Scientist: How does an antibody grip a surface that mixes exposed hydrophobic side chains, scattered charges and glycine-rich loops? The target is an FeS cluster biogenesis domain-containing protein from Acetobacteraceae.

Its sequence is: MTQPTPFSVSESAANRIASVIAKKQATATPENPAPVAMRVSVEAGGCNGFQYLFTLIPAADIAADDTRIERNGALVVVDPASMDLLAGAELDFADKLMGAHFAVNNPNAASSCGCGTSFSVA

The starting Fv, numbered sequentially along each chain, is: VH: EVQLVESGGGLVQPGGSLRLSCAASGFTLSDYWMHWVRQAPGKGLEWVAYIRLRRGSTSYADSVKGRFTISADTSKNTAYLQMNSLRAEDTAVYYCARGSGPSFFAFDYWGQGTLVTVSS VL: DIQMTQSPSSLSASVGDRVTITCRASQSDMFTIAWYQQKPGKAPKLLIYSASNLQSGVPSRFSGSRSGTDFTLTISSLQPEDFATYYCQQHDQFELISTFGQGTKVEIK

Colleague: It has to match both nonpolar and polar patches. Here the heavy chain starts around target E43, G46 and Q51, and the light chain around F54, M98 and F102. All the structures and outcomes we discuss are computed, not measured.

Scientist: What happens with heavy R52Y in CDR-H2 and light Q93I in CDR-L3?

Colleague: Predicted binding is far weaker, with no reliable pose. Heavy R52 normally forms a salt bridge with target E43, while light Q93 lies against F54 and F102 and hydrogen-bonds to the F102 backbone. Either loss could matter.

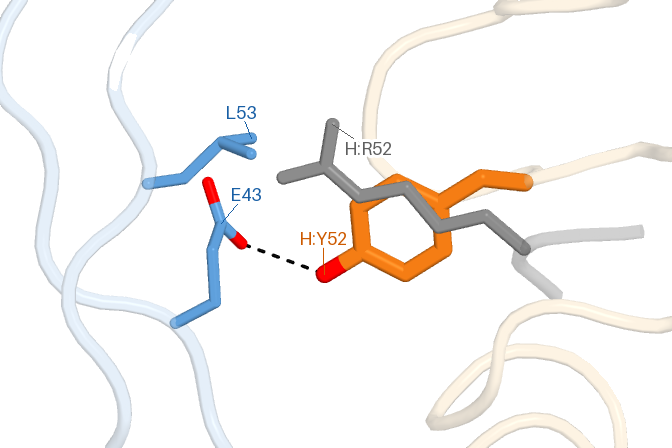
Heavy R52Y near target E43 and L53, with the old side chain gray, the new one orange and target residues blue. Dashes in these pictures mark polar contacts in a single prediction; the discussion ignores those that don't recur across predictions.

Scientist: And heavy G101E/F104Y, both in CDR-H3?

Colleague: The modelled interface is about as good as before. Heavy E101 trades a backbone hydrogen bond to target Q51 for bonds to N48 and the C47 backbone. Heavy Y104 keeps Q51 but exchanges E43 and G45 for L53. Gains and losses may cancel, and the start remains the incumbent.

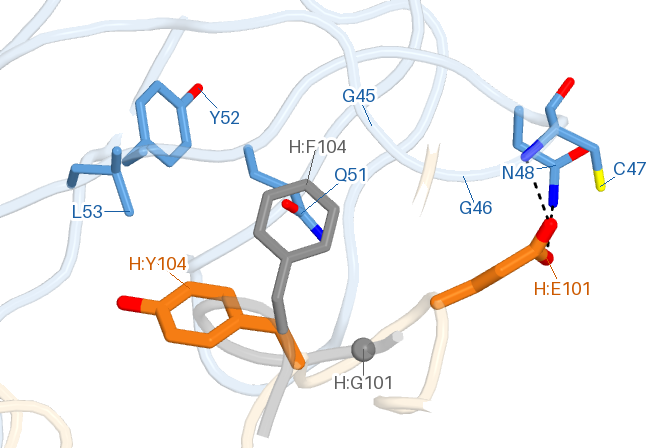
Heavy G101E/F104Y beside target G46, C47, N48, Q51 and L53.

Scientist: What about heavy R52K/G101D with light S28Y in CDR-L1?

Colleague: The calculation disfavors it, and no dependable pose emerges. Lysine keeps the charge but may not reproduce arginine's pairing with target E43. Heavy position 101 loses glycine's flexibility, and light S28, which only grazes target A100, becomes bulky. The cause is unresolved.

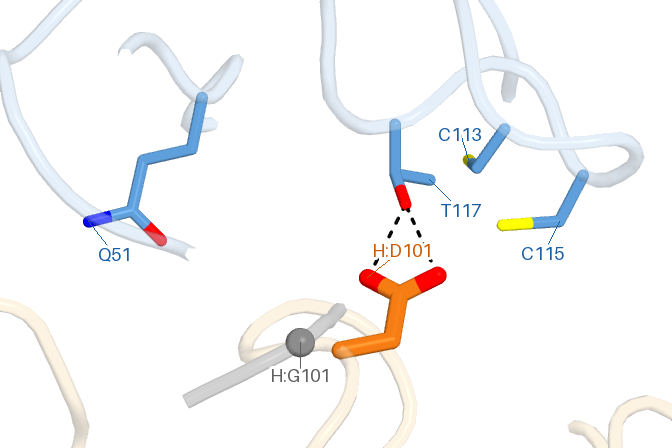
Heavy G101D with target Q51, C113, C115 and T117.

Scientist: Suppose we take heavy W33P in CDR-H1 and heavy S100A in CDR-H3?

Colleague: That design is a poorer predicted binder, and its placement is uncertain. Heavy W33 hydrogen-bonds to target E43 and rests on L53, whereas heavy S100 has no lasting contact. I suspect the proline, which lacks the indole's reach and hydrogen-bond donor.

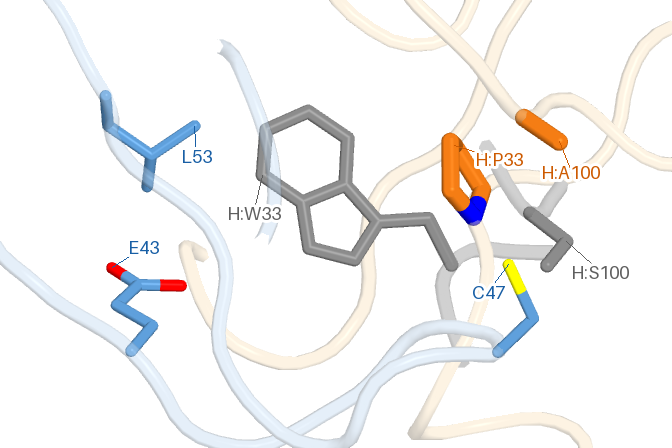
Heavy W33P/S100A with target E43, C47 and L53.

Scientist: How does light T32I/S50Y, in CDR-L1 and CDR-L2, fare?

Colleague: The modelled interface improves, making this the incumbent. Light I32 gives up threonine's hydrogen bond to the target M98 backbone and leans on H101. Light Y50 keeps serine's M98 contact and extends to H101 and C115. Covering this patch with larger, less polar side chains apparently outweighs the lost bond.

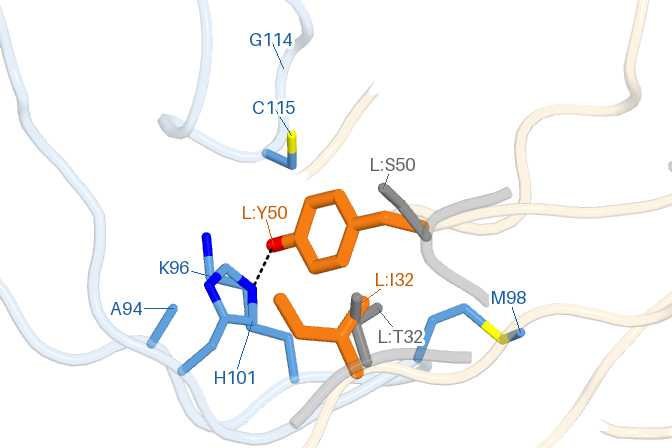
Light T32I/S50Y around target M98, H101 and C115.

Scientist: On that background, what of heavy F104Y with light Q93F?

Colleague: It is predicted to destabilize the complex severely, leaving no trustworthy pose. Heavy F104Y was tolerated alongside G101E, so suspicion falls on light Q93F. Phenylalanine could suit the aromatic neighbors, but its side chain cannot hydrogen-bond to the target F102 backbone.

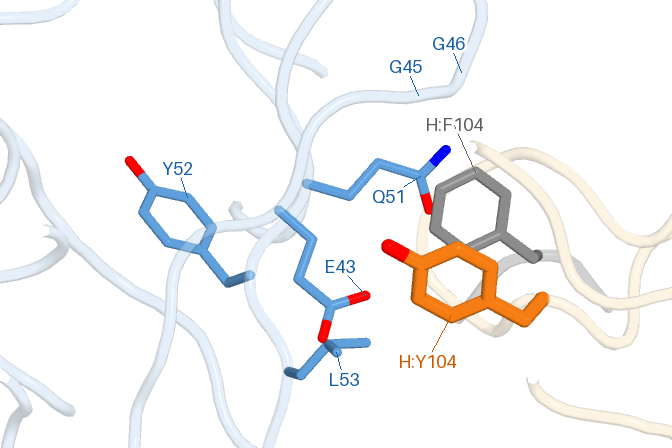
Heavy F104Y near target G45, Q51 and L53.

Scientist: And heavy F104Y with the reversion light Y50S?

Colleague: Predicted binding is weaker than the incumbent's. Light S50 still meets target M98 but loses H101 and C115, while heavy Y104 keeps Q51 and loses G45. A new salt bridge from heavy R55 to target E43 does not make up the difference. This supports a role for light Y50 without isolating it.

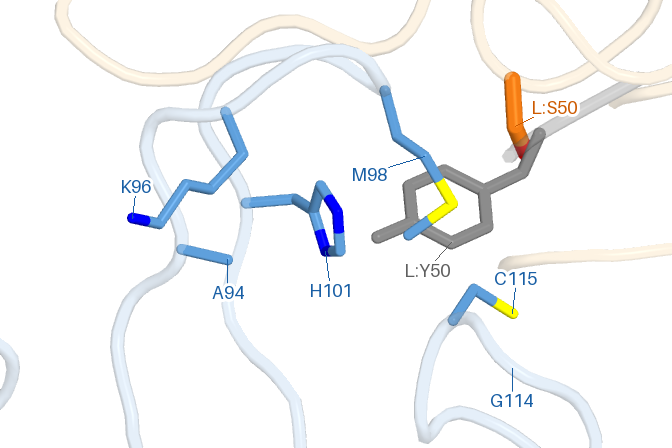
Light Y50S facing target M98, H101 and C115.

Scientist: What comes of heavy R54K in CDR-H2 plus heavy S103D in CDR-H3?

Colleague: The calculation favors the pair, and both join the incumbent. Heavy K54 retains the hydrogen bond to the target A44 backbone but sheds arginine's packing on E43 and A44. Heavy R55 now forms a salt bridge with E43, and heavy P102 bonds through its backbone to T117. Heavy D103 has no steady partner, so the benefit may come from the loops resettling.

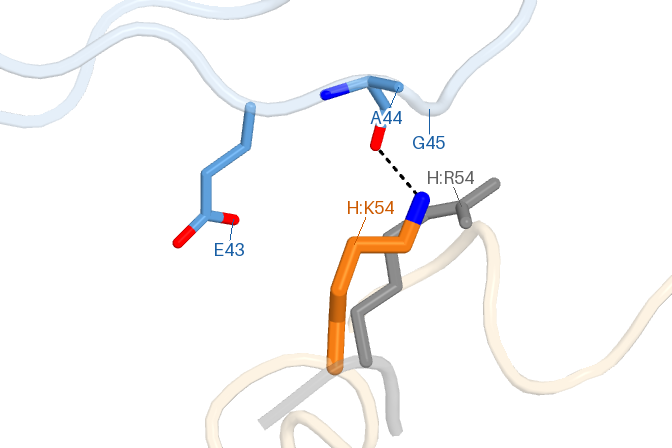
Heavy R54K beside target E43, A44 and G45.

Scientist: How about heavy F104H with light H91V in CDR-L3?

Colleague: The modelled interface deteriorates sharply, and the pose becomes unreliable. Heavy F104 lies against target Q51 and L53, where a smaller, more polar histidine may fit less well. Light H91 makes no persistent target contact, so any effect there is probably indirect.

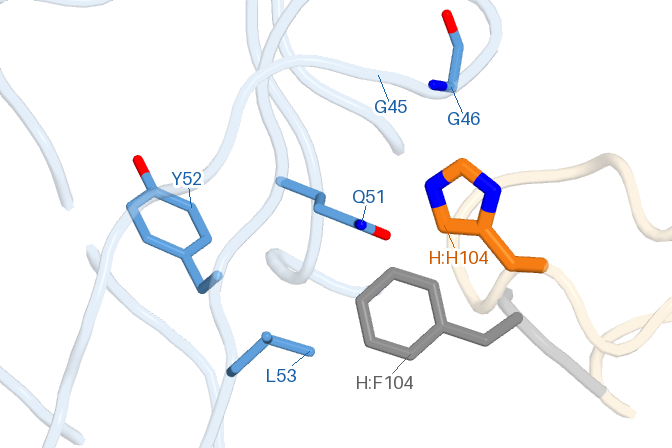
Heavy F104H near target G45, Q51 and L53.

Scientist: What does heavy R52Y do alongside light F31L in CDR-L1?

Colleague: Predicted binding is essentially unchanged, so the incumbent stands. Heavy Y52 replaces the E43 salt bridge and A44 backbone bond with a hydrogen bond to target Q51. Light L31 preserves both the packing and the backbone pairing with target A100, which needs no aromatic ring. This points toward light Q93I as the earlier culprit, though the background differs.

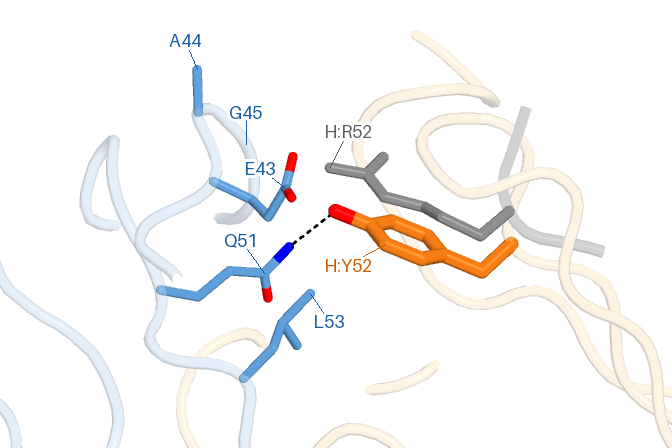
Heavy R52Y with target E43, A44 and Q51.

Scientist: And heavy R52Y/F104H combined with light H91V?

Colleague: This is a better predicted binder, and all three mutations enter the incumbent. Heavy Y52 hydrogen-bonds to target E43 and Q51. Neither heavy H104 nor light V91 holds a steady contact, but heavy P102 settles against Q51 and T117, and heavy D103 bonds to S118. The backbone bond from heavy D31 to G46 disappears. Only R52Y separates this from the strongly disfavored F104H/H91V design, so tyrosine makes the difference in this setting, perhaps by engaging Q51 once phenylalanine leaves.

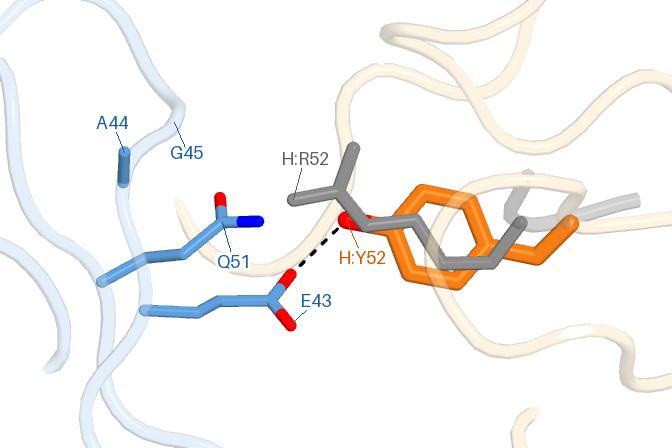
Heavy R52Y among target E43, A44, G45 and Q51.

Scientist: What follows from heavy D103Y with light F31S/Q93S?

Colleague: It is strongly disfavored by the calculation, with no credible pose. Heavy D103 in the incumbent hydrogen-bonds to target S118 and the C47 backbone, in a spot tyrosine may crowd. The serines offer little bulk against target A100, F54 and F102. Any of these could contribute.

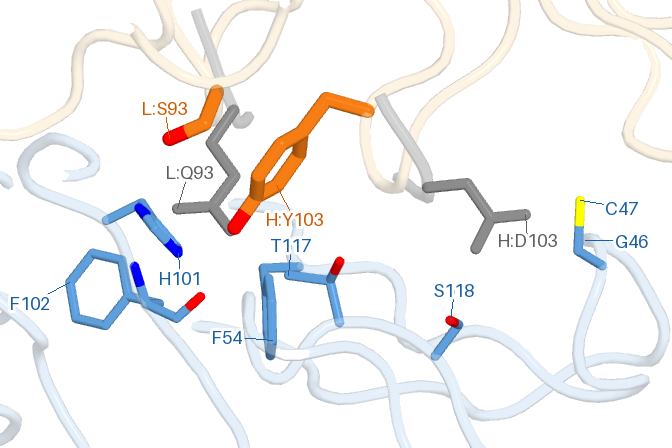
Heavy D103Y and light Q93S laid onto the earlier design's pose, with target C47, F54, F102 and S118.

Scientist: And heavy Y52D with light I32P and, in CDR-L2, light S52L?

Colleague: Predicted binding is much weaker, and the arrangement cannot be trusted. Aspartate would bring a negative charge toward target E43, and proline could distort the light-chain loop touching H101. Light S52 only brushes target L97 and M98, so leucine's effect is unclear.

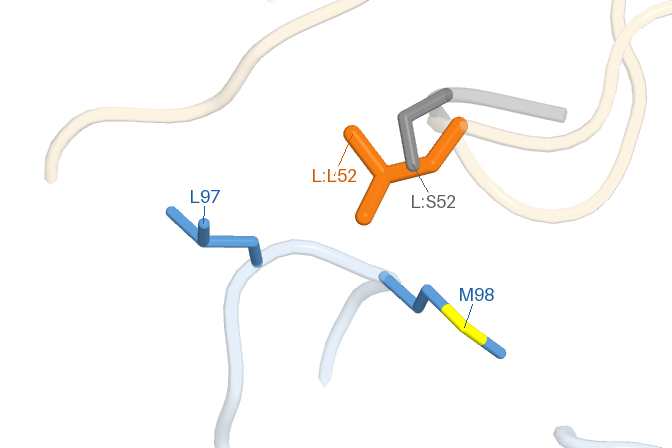
Light S52L laid onto the earlier design's pose, beside target L97 and M98.

Scientist: What about heavy W33F with light Q55E in CDR-L2?

Colleague: The modelled interface deteriorates. Heavy F33 loses tryptophan's contact with target L53, while light position 55 has no stable contact either way. The smaller ring seems the likelier cause, consistent with the W33P design.

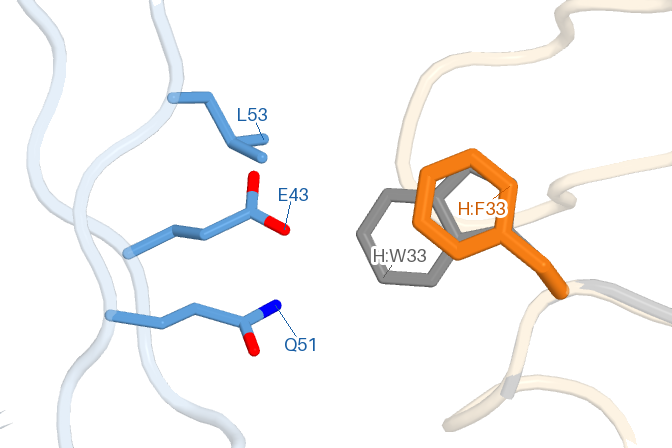
Heavy W33F near target E43, Q51 and L53.

Scientist: Which design is best overall?

Colleague: The one carrying heavy R52Y/R54K/S103D/F104H and light T32I/S50Y/H91V. Its predicted binding is far stronger than the start's, and its interface is modelled with confidence.

Its sequence is: VH: EVQLVESGGGLVQPGGSLRLSCAASGFTLSDYWMHWVRQAPGKGLEWVAYIYLKRGSTSYADSVKGRFTISADTSKNTAYLQMNSLRAEDTAVYYCARGSGPDHFAFDYWGQGTLVTVSS VL: DIQMTQSPSSLSASVGDRVTITCRASQSDMFIIAWYQQKPGKAPKLLIYYASNLQSGVPSRFSGSRSGTDFTLTISSLQPEDFATYYCQQVDQFELISTFGQGTKVEIK

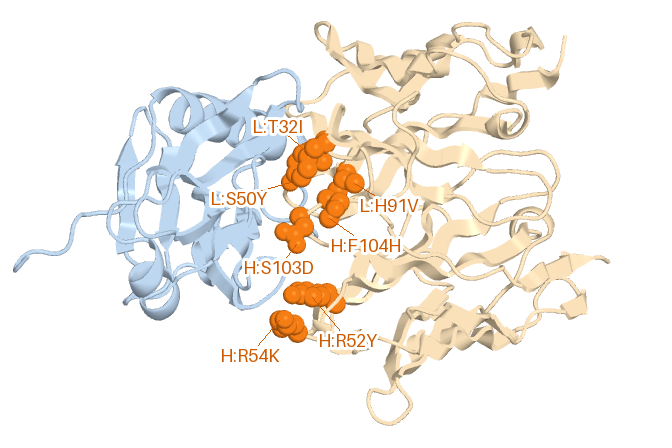
The whole final complex, with the target pale blue, the binder pale orange and side chains that differ from the start as orange spheres.

Scientist: So what does this target want from a binder?

Colleague: On the light chain, the predictions favor bulky I32 and Y50 over the target's M98, H101 and C115 patch, and glutamine at 93 to bond with the F102 backbone. Other anchors are never varied: light F94 sits among target V20, M38, F54, L56 and F102, while light D29, R66 and E95 pair with target K23, D95 and K24.

On the heavy chain, they favor large W33 against target L53, positive R55 at E43, K54 bonding to the A44 backbone, and small, polar D103 by C47 and S118. Heavy Y52 bridges E43 and Q51, with a gain seen only alongside heavy H104 and light V91.

They argue against replacing light Q93, shrinking heavy W33 or light Y50, placing an acid at heavy 52, or putting proline at heavy 33 or light 32. Each warning remains an inference, because those mutations all come with others.